The target is the ubiquinol-cytochrome c reductase iron-sulfur subunit from Campylobacterota.

Target sequence: MDRNRRLVNYSLLALTGTGVYYTVGTMFQSLEPPKKALLDAATFIDTTSLPLNEIAYFSWQKKPLFILKKDASMVLDQKRDIKIGDYYYTLMVGICTHLGCVPKYDASSKRFICPCHNGQFDYNGNALASPVTKPLVIPPFKVHDEMIIVGEVGEAYLQLMEAAKA

Starting nanobody, numbered sequentially: DVQLVESGGGLVQPGGSLRLSCAASGDTSGIEYMGWYRQAPGKQRELVATIFRSGRTLYADSVKGRFTISRDNAKNTVYLQMNSLRPEDTAVYYCNAKARMSGVDEEDYWGQGTLVTVSS

Computed backbone of the complex, before any changes:
């Protein structure tokens, strides 16, 4: 009897503590960068004007944006890719995740190479080796009529954020 | 650089109309698109309408059918015709331009804002 009551009490404390942890965490996340990102102008990317198999350059919040429209030979990445019509696109903030330099794209190797400490990313924005360990950031975005609106939060962005948790 | 000057704000009754203007000056050749944002008291700035160099337009759902964005290229001026105004349209309206000045760099330019008040 006392053993079973103690086990129930510990279980209730653990569930309560877990619940408090997640509610507090989600409250802090709701106060974090997405609200700040909504204070600036959106950047509009017309995907129908993008060339295949080339990096296109844009800006958002004074940060470089890179976007790649993939052809059929390119490797897809379900944690990065945006499907619009018959094409897949990879959108990334062009800020190296090591110390914040702007990576340059090398077309022959199809990699981003950071000039500061030679960090490398594949064309999907994934880190290839030290010193980089984190992928290039996916900015908040929304898809509207074959347009990507950077600075708004849409369903495709939320799906990519959920996939990154997996 | 690009300078943007808004005008045309004011006080109007519900159901009324206003026309906002945004005159662009300076180095305007690099402008890719221009648009309007608005910020109501205590709220975040939100997109209202955008007009692209091609003439394509985009509207927020909340204003579609009531607001029309247009452009006079000879005057480098963008207009926002606001019809059927509602109290919830009350905000400071800001003009924005996105310009690509040299190669890959895009920059945002903002006007000072013009106040629109919809009240009986």
């Amino acid at each position: 009897m006392d053993r079973n009551r103690r086990l129930v009490n510990y279980s209730l404390l653990a569930l309560t503590g877990t619940g408090v942890y997640y509610t507090v965490g989600t409250m802090f996340q709701s106060l974090e960068p997405p609200k700040k990102a909504l204070l600036d102008a959106a950047t509009f990317i017309d995907t129908t004007s993008l060339p295949l198999n080339e990096i296109a350059y844009f800006s958002w919040q004074k940060k470089p944006l890179f976007i790649l429209k993939k052809d059929a030979s390119m490797v897809l990445d379900q944690k990065r890719d945006i499907k619009i019509g018959d094409y897949y696109y990879t959108l990334m903030v062009g800020i190296c995740t090591h110390l914040g330099c702007v990576p340059k794209y090398d077309a022959s190797s199809k990699r981003f190479i950071c000039p500061c400490h030679n960090g490398q990313f594949d064309y999907n924005g994934n880190a290839l080796a030290s010193p980089v360990t984190k992928p290039l950031v996916i900015p908040p975005f929304k898809v509207h009529d074959e347009m990507i609106i950077v600075g708004e939060v849409g369903e495709a962005y939320l799906q990519l954020m959920e996939a990154a948790k997996a | 650089d690009v300078q943007l000057v808004e005008s045309g704000g004011g006080l109007v009754q519900p159901g009324g109309s206003l026309r906002l203007s945004c005159a662009a000056s300076g180095d305007t050749s690099g402008i890719e698109y221009m648009g309007w944002y608005r910020q109501a008291p205590g709220k975040q700035r939100e997109l209202v309408a955008t007009i692209f160099r091609s003439g394509r337009t985009l509207y927020a759902d909340s204003v579609k059918g009531r607001f029309t964005i247009s452009r006079d290229n000879a005057k480098n001026t963008v207009y926002l015709q606001m019809n059927s105004l509602r109290p919830e349209d009350t905000a400071v309206y800001y003009c924005n331009a996105k310009a690509r000045m040299s190669g890959v760099d895009e920059e945002d330019y903002w006007g000072q804002g013009t106040l629109v008040t919809v009240s009986s």

All structures and binding outcomes here are computed predictions rather than measurements.

## Candidate 1: E106Q

The model predicts that E106Q improves binding. In the binder's CDR3, E106 lies against target F58 and hydrogen-bonds to the backbone of S59. Glutamine keeps both interactions and also rests against S59. A neutral amide, able to donate as well as accept hydrogen bonds, may suit this uncharged patch better than a carboxylate. This candidate becomes the parent.

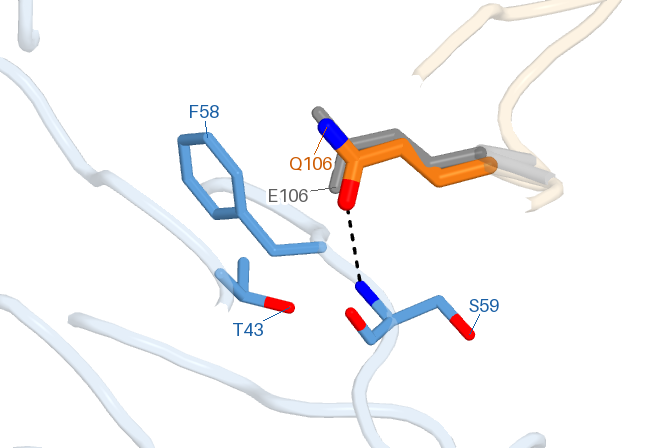
E106Q near target T43, F58 and S59, with the old binder overlaid on the new pose (old side chain gray, new orange, target residues blue). Only one of the repeated predictions is pictured each time, with dashes for its possible hydrogen bonds; the text counts only contacts that most of the models share.

## Candidate 2: Y33R+R56K+K98R

Y33R+R56K+K98R greatly weakens predicted affinity. In the parent, Y33 (CDR1) touches target F44 and hydrogen-bonds to its backbone, R56 (CDR2) forms a salt bridge with target D145, and K98 (CDR3) hydrogen-bonds to target T43. The model cannot place the variant reliably, so there are no new contacts to explain the loss. The parent stays.

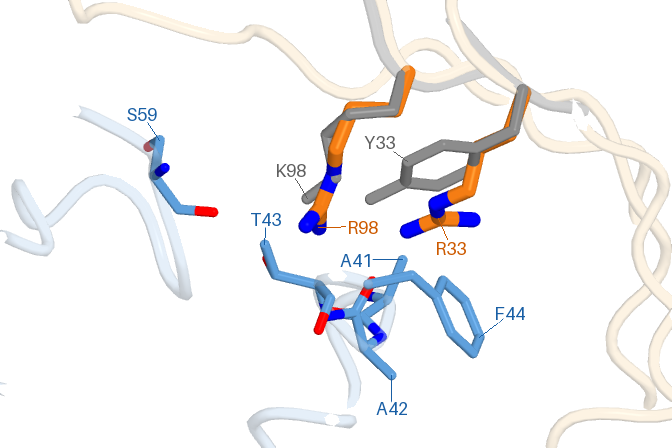
K98R and Y33R near target T43 and F44, with the variant overlaid on the parent's pose.

## Candidate 3: Y33W+T50W+Q106H

Relative to the parent, Y33W+T50W+Q106H makes the modelled interaction weaker. W33 and W50 (CDR2) both touch target F44, but the backbone hydrogen bond from position 33 is gone. H106 keeps only a main-chain hydrogen bond to target S59. The pose shifts, and binder R100 loses its bond to the backbone of target Y57. Extra aromatic bulk apparently does not make up for the lost polar contacts, and the mutations are dropped.

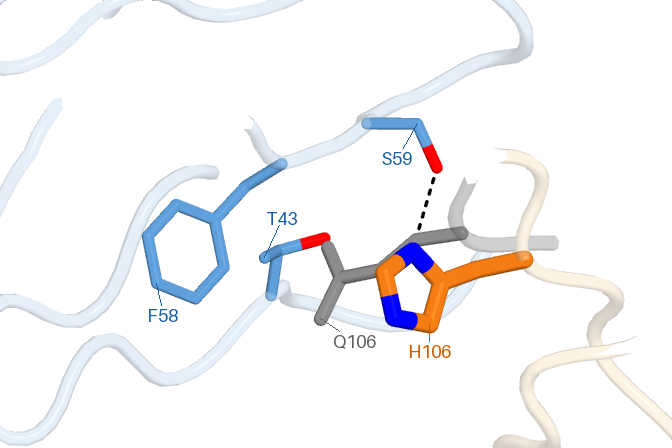
Q106H beside target T43, F58 and S59.

## Candidate 4: L58Y+V104L

The L58Y+V104L variant shows better predicted binding. In CDR2, L58 touches only target F44 in the parent. Tyrosine extends to H144, M147 and I149 and hydrogen-bonds to K142, as the pose adjusts. In CDR3, L104 lies against target Y57 just as valine does. The contacts suggest that Y58 fills a largely hydrophobic patch with a polar rim, though its effect is not tested alone. Both mutations carry forward.

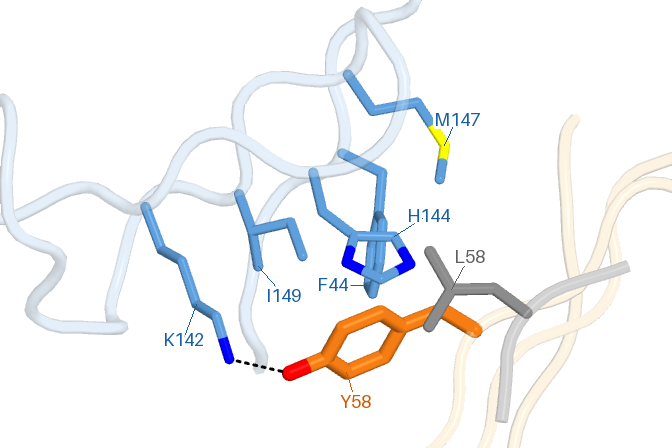
L58Y among target F44, K142, H144, M147 and I149.

## Candidate 5: Y33D+L104F+D108E

Introduced into this binder, Y33D+L104F+D108E is a major predicted setback. D33 only grazes target F44 and lacks tyrosine's hydrogen bond. F104 adds target P64 to its contact with Y57, while CDR3 position 108 remains at the fringe of target A41. Trading a ring for a short, charged side chain beside F44 is the likeliest cost. The parent is kept.

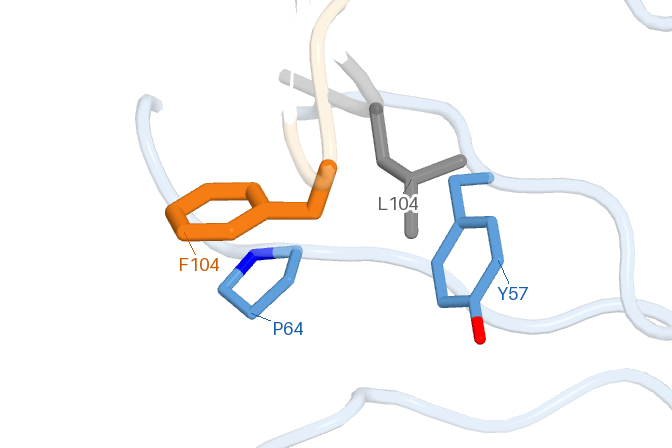
L104F near target Y57 and P64, with the old binder overlaid on the new pose.

## Candidate 6: Y33W+R56W+Y58Q

What Y33W+R56W+Y58Q produces in the model is much weaker binding. It replaces both tyrosines around target F44, along with an arginine that, in this parent, forms a salt bridge with target D46 and hydrogen-bonds to the D145 backbone. No dependable pose emerges, so the loss cannot be traced to one mutation. None is retained.

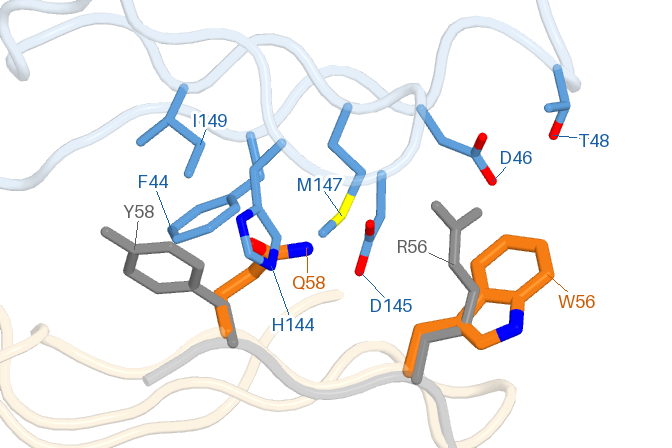
R56W and Y58Q near target F44, D46, H144 and M147, with the variant overlaid on the parent's pose.

## Candidate 7: Y33F+F52H+R100K

For Y33F+F52H+R100K, the model predicts severely impaired binding. F33 touches target F44 and M147 but has no hydroxyl to bond with the F44 backbone. In CDR2, H52 gives up phenylalanine's contacts with those same residues for a hydrogen bond to target D46. In CDR3, K100 loses arginine's hold on the target Y57 backbone. The pose shifts, and binder K98 and Q106 lose hydrogen bonds too, which the new contacts evidently fail to offset. The parent stands.

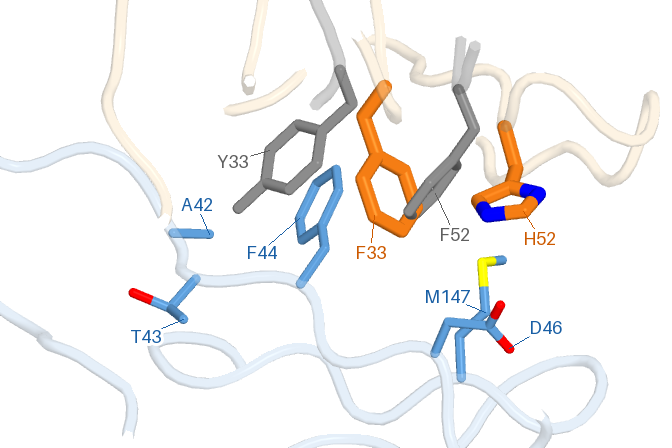
Y33F and F52H near target F44, D46 and M147.

## Candidate 8: Y33D+R100K

Y33D+R100K sharply lowers predicted affinity. D33 touches target F44 without the backbone hydrogen bond, and K100 finds no lasting partner. Binder K98 also loses its bond to target T43, while binder D61 gains a salt bridge to target K142. Lysine preserves the charge at 100, so arginine's reach and hydrogen-bonding geometry may be what count there. Both mutations are discarded.

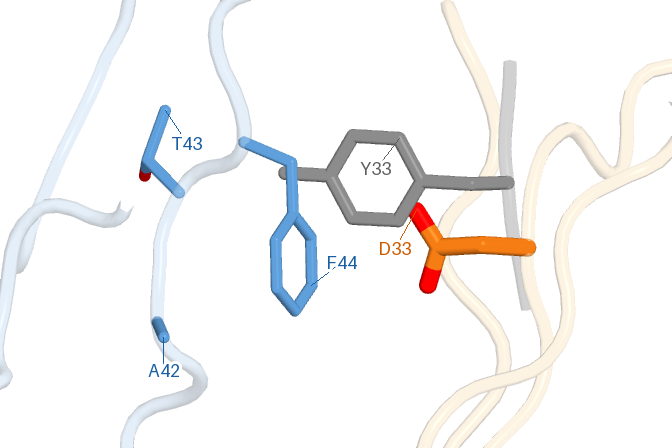
Y33D beside target A42, T43 and F44.

## Candidate 9: R56K+R100G

Compared with the parent, R56K+R100G makes the computed interaction weaker. K56 loses the salt bridge to target D46 and only brushes D145 and M147. G100 has no side chain to reach target Y57. Binder G103 picks up a backbone hydrogen bond to Y57, but L104 and Q106 lose their contacts with target Y57 and F58, respectively. This suggests that R100 may help position CDR3. The parent is unchanged.

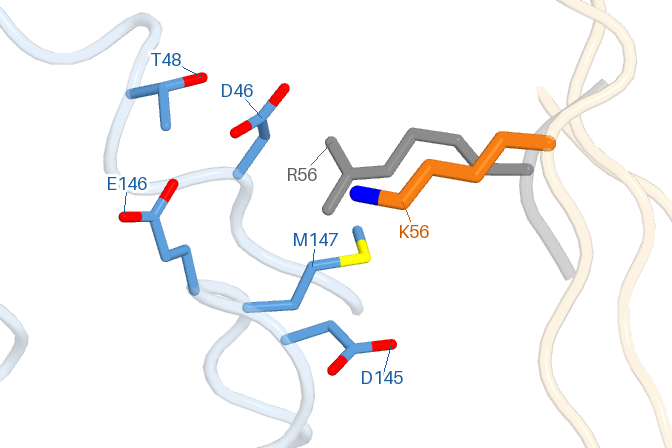
R56K near target D46, T48, D145 and M147.

## Candidate 10: T50N+R56K+L104Y

The T50N+R56K+L104Y variant is predicted to bind better. N50 stays against target F44, and Y104 against target Y57. Here K56 keeps the D46 salt bridge and the M147 contact, and hydrogen-bonds to target T48 instead of the D145 backbone. Binder F52 also reaches D46. Since K56 misses that salt bridge in candidate 9, its value seems to depend on its surroundings, and no single mutation can be credited. All three enter the parent.

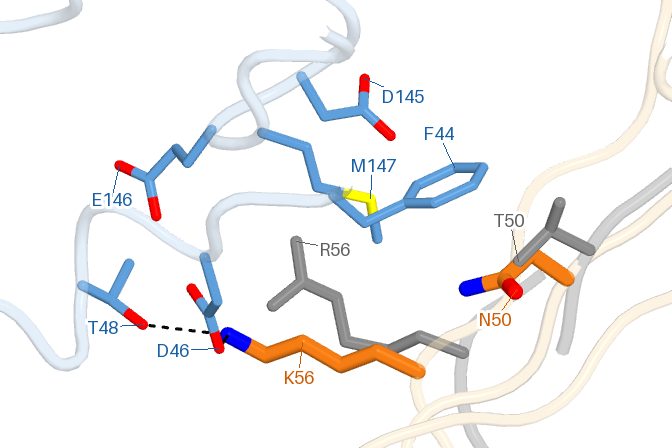
R56K and T50N near target F44, D46, T48 and M147.

## Candidate 11: Y58A+K98Y

In this binder, Y58A+K98Y is a large setback for predicted binding. Alanine removes the ring that spans target F44, H144 and I149, and the hydroxyl that bonds to K142. Tyrosine at 98 replaces the flexible lysine bonded to target T43. Either could be costly, but the model settles on no trustworthy pose. The parent remains.

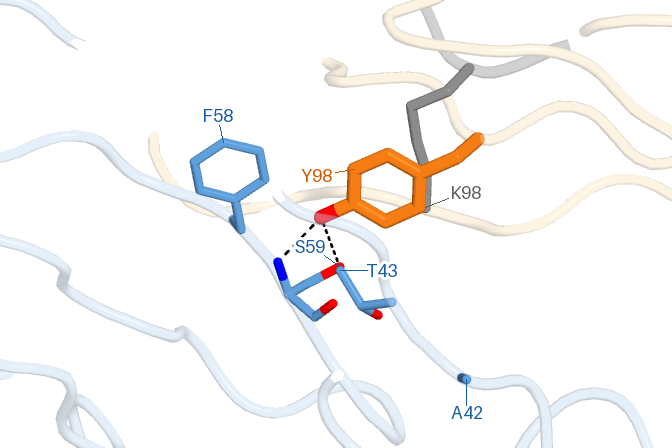
K98Y near target A42, T43, F58 and S59.

## Candidate 12: N96I+D105S

N96I+D105S produces weaker modelled binding. Both positions are in CDR3 and are peripheral before and after, with 96 skimming target A41 and 105 skimming target S59. The contacts do not explain the decline. Neither mutation is kept.

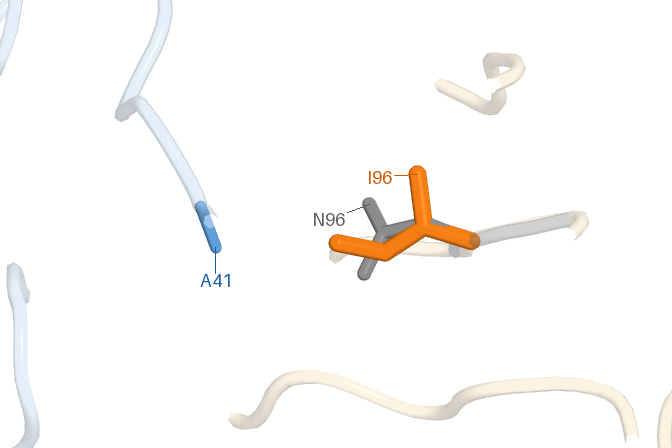
N96I near target A41, with the old binder overlaid on the new pose.

## Candidate 13: Y33A

The model reports impaired binding for Y33A. Alanine makes no stable target contact, giving up both the packing against target F44 and the bond to its backbone. The pose shifts: binder Y58 leaves F44, and K56 loses its salt bridge to target D46. This single mutation shows that Y33 matters in the model, probably in part by aligning the neighbouring CDR2 contacts. Y33 is retained.

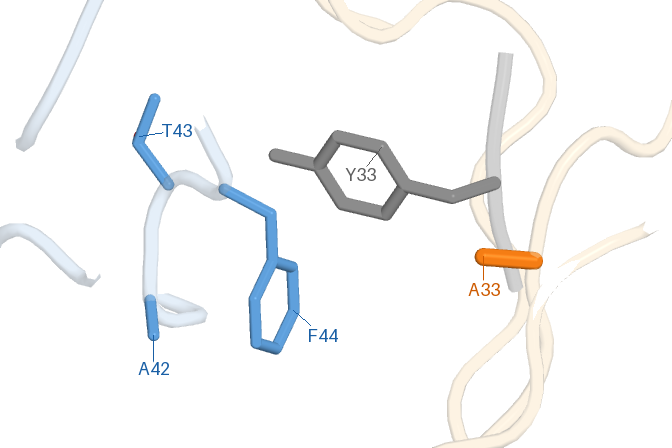
Y33A beside target A42, T43 and F44.

## Candidate 14: Y33L+N50Y

Y33L+N50Y greatly reduces expected affinity. Both new side chains touch target F44, but leucine cannot supply the backbone hydrogen bond. The pose moves, breaking the bonds from binder K56 to target D46 and from binder K98 to target T43. Hydrophobic contact with F44 seems insufficient, and a ring at 50 may crowd the site. The parent stays.

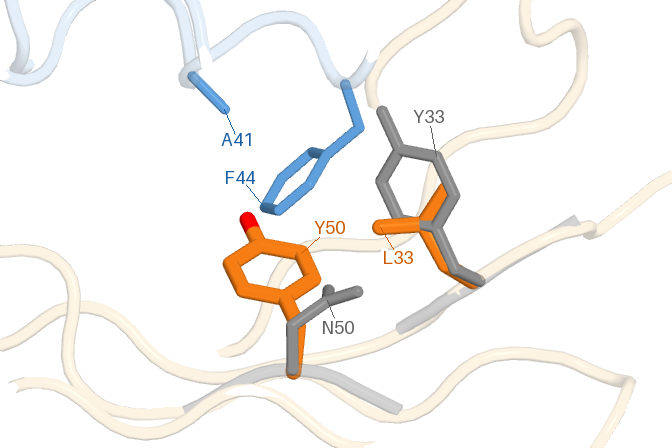
Y33L and N50Y near target A41 and F44, with the old binder overlaid on the new pose.

## Candidate 15: N50K

Relative to the parent, N50K makes the predicted interaction far weaker. Lysine still touches target F44, but binder Y58 loses its hydrogen bond to target K142. A long, charged side chain probably fits poorly among the rings around F44. N50 is kept.

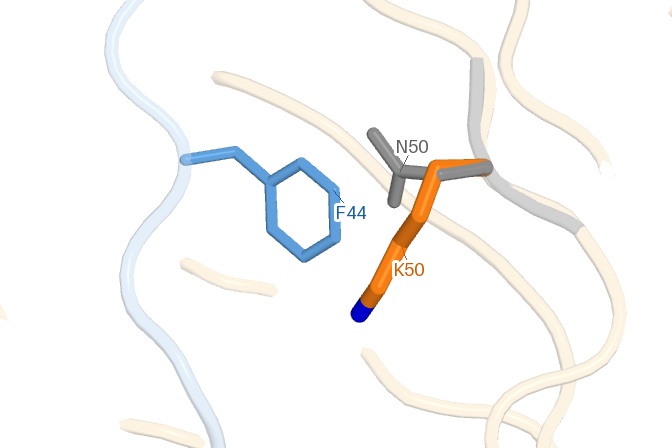
N50K beside target F44, with the old binder overlaid on the new pose.

## The resulting design

The best design is candidate 10, which is T50N+R56K+L58Y+V104Y+E106Q relative to the start. It is predicted to bind far better than the starting nanobody, with a confidently modelled interface.

Final sequence: DVQLVESGGGLVQPGGSLRLSCAASGDTSGIEYMGWYRQAPGKQRELVANIFRSGKTYYADSVKGRFTISRDNAKNTVYLQMNSLRPEDTAVYYCNAKARMSGYDQEDYWGQGTLVTVSS

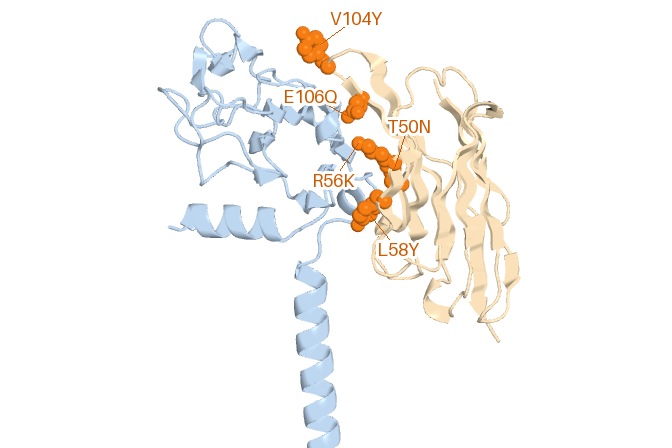
The whole final complex, with the target pale blue, the binder pale orange and side chains that differ from the start as orange spheres.

## What the predictions favor

The interface centres on target F44, surrounded by binder Y33, L47, N50, F52 and Y58. The predictions favor tyrosine at 33, which provides both a ring and a backbone hydrogen bond, and tyrosine at 58, which reaches target H144, I149 and K142. Position 50 appears to want a compact, uncharged side chain, and 56 a positive one able to pair with target D46.

In CDR3, the favored residues are K98 bonded to target T43, R100 bonded to the target Y57 backbone, a hydrophobic or aromatic residue at 104 against Y57, and neutral Q106 at target F58 and S59. Framework Y37 and W110, never varied, cover target A41.

The predictions argue against replacing Y33 or putting lysine at 50, each tested alone. Large rings at 50 and substitutions of F52, Y58, K98 or R100 also fare poorly, though only in combination with other mutations.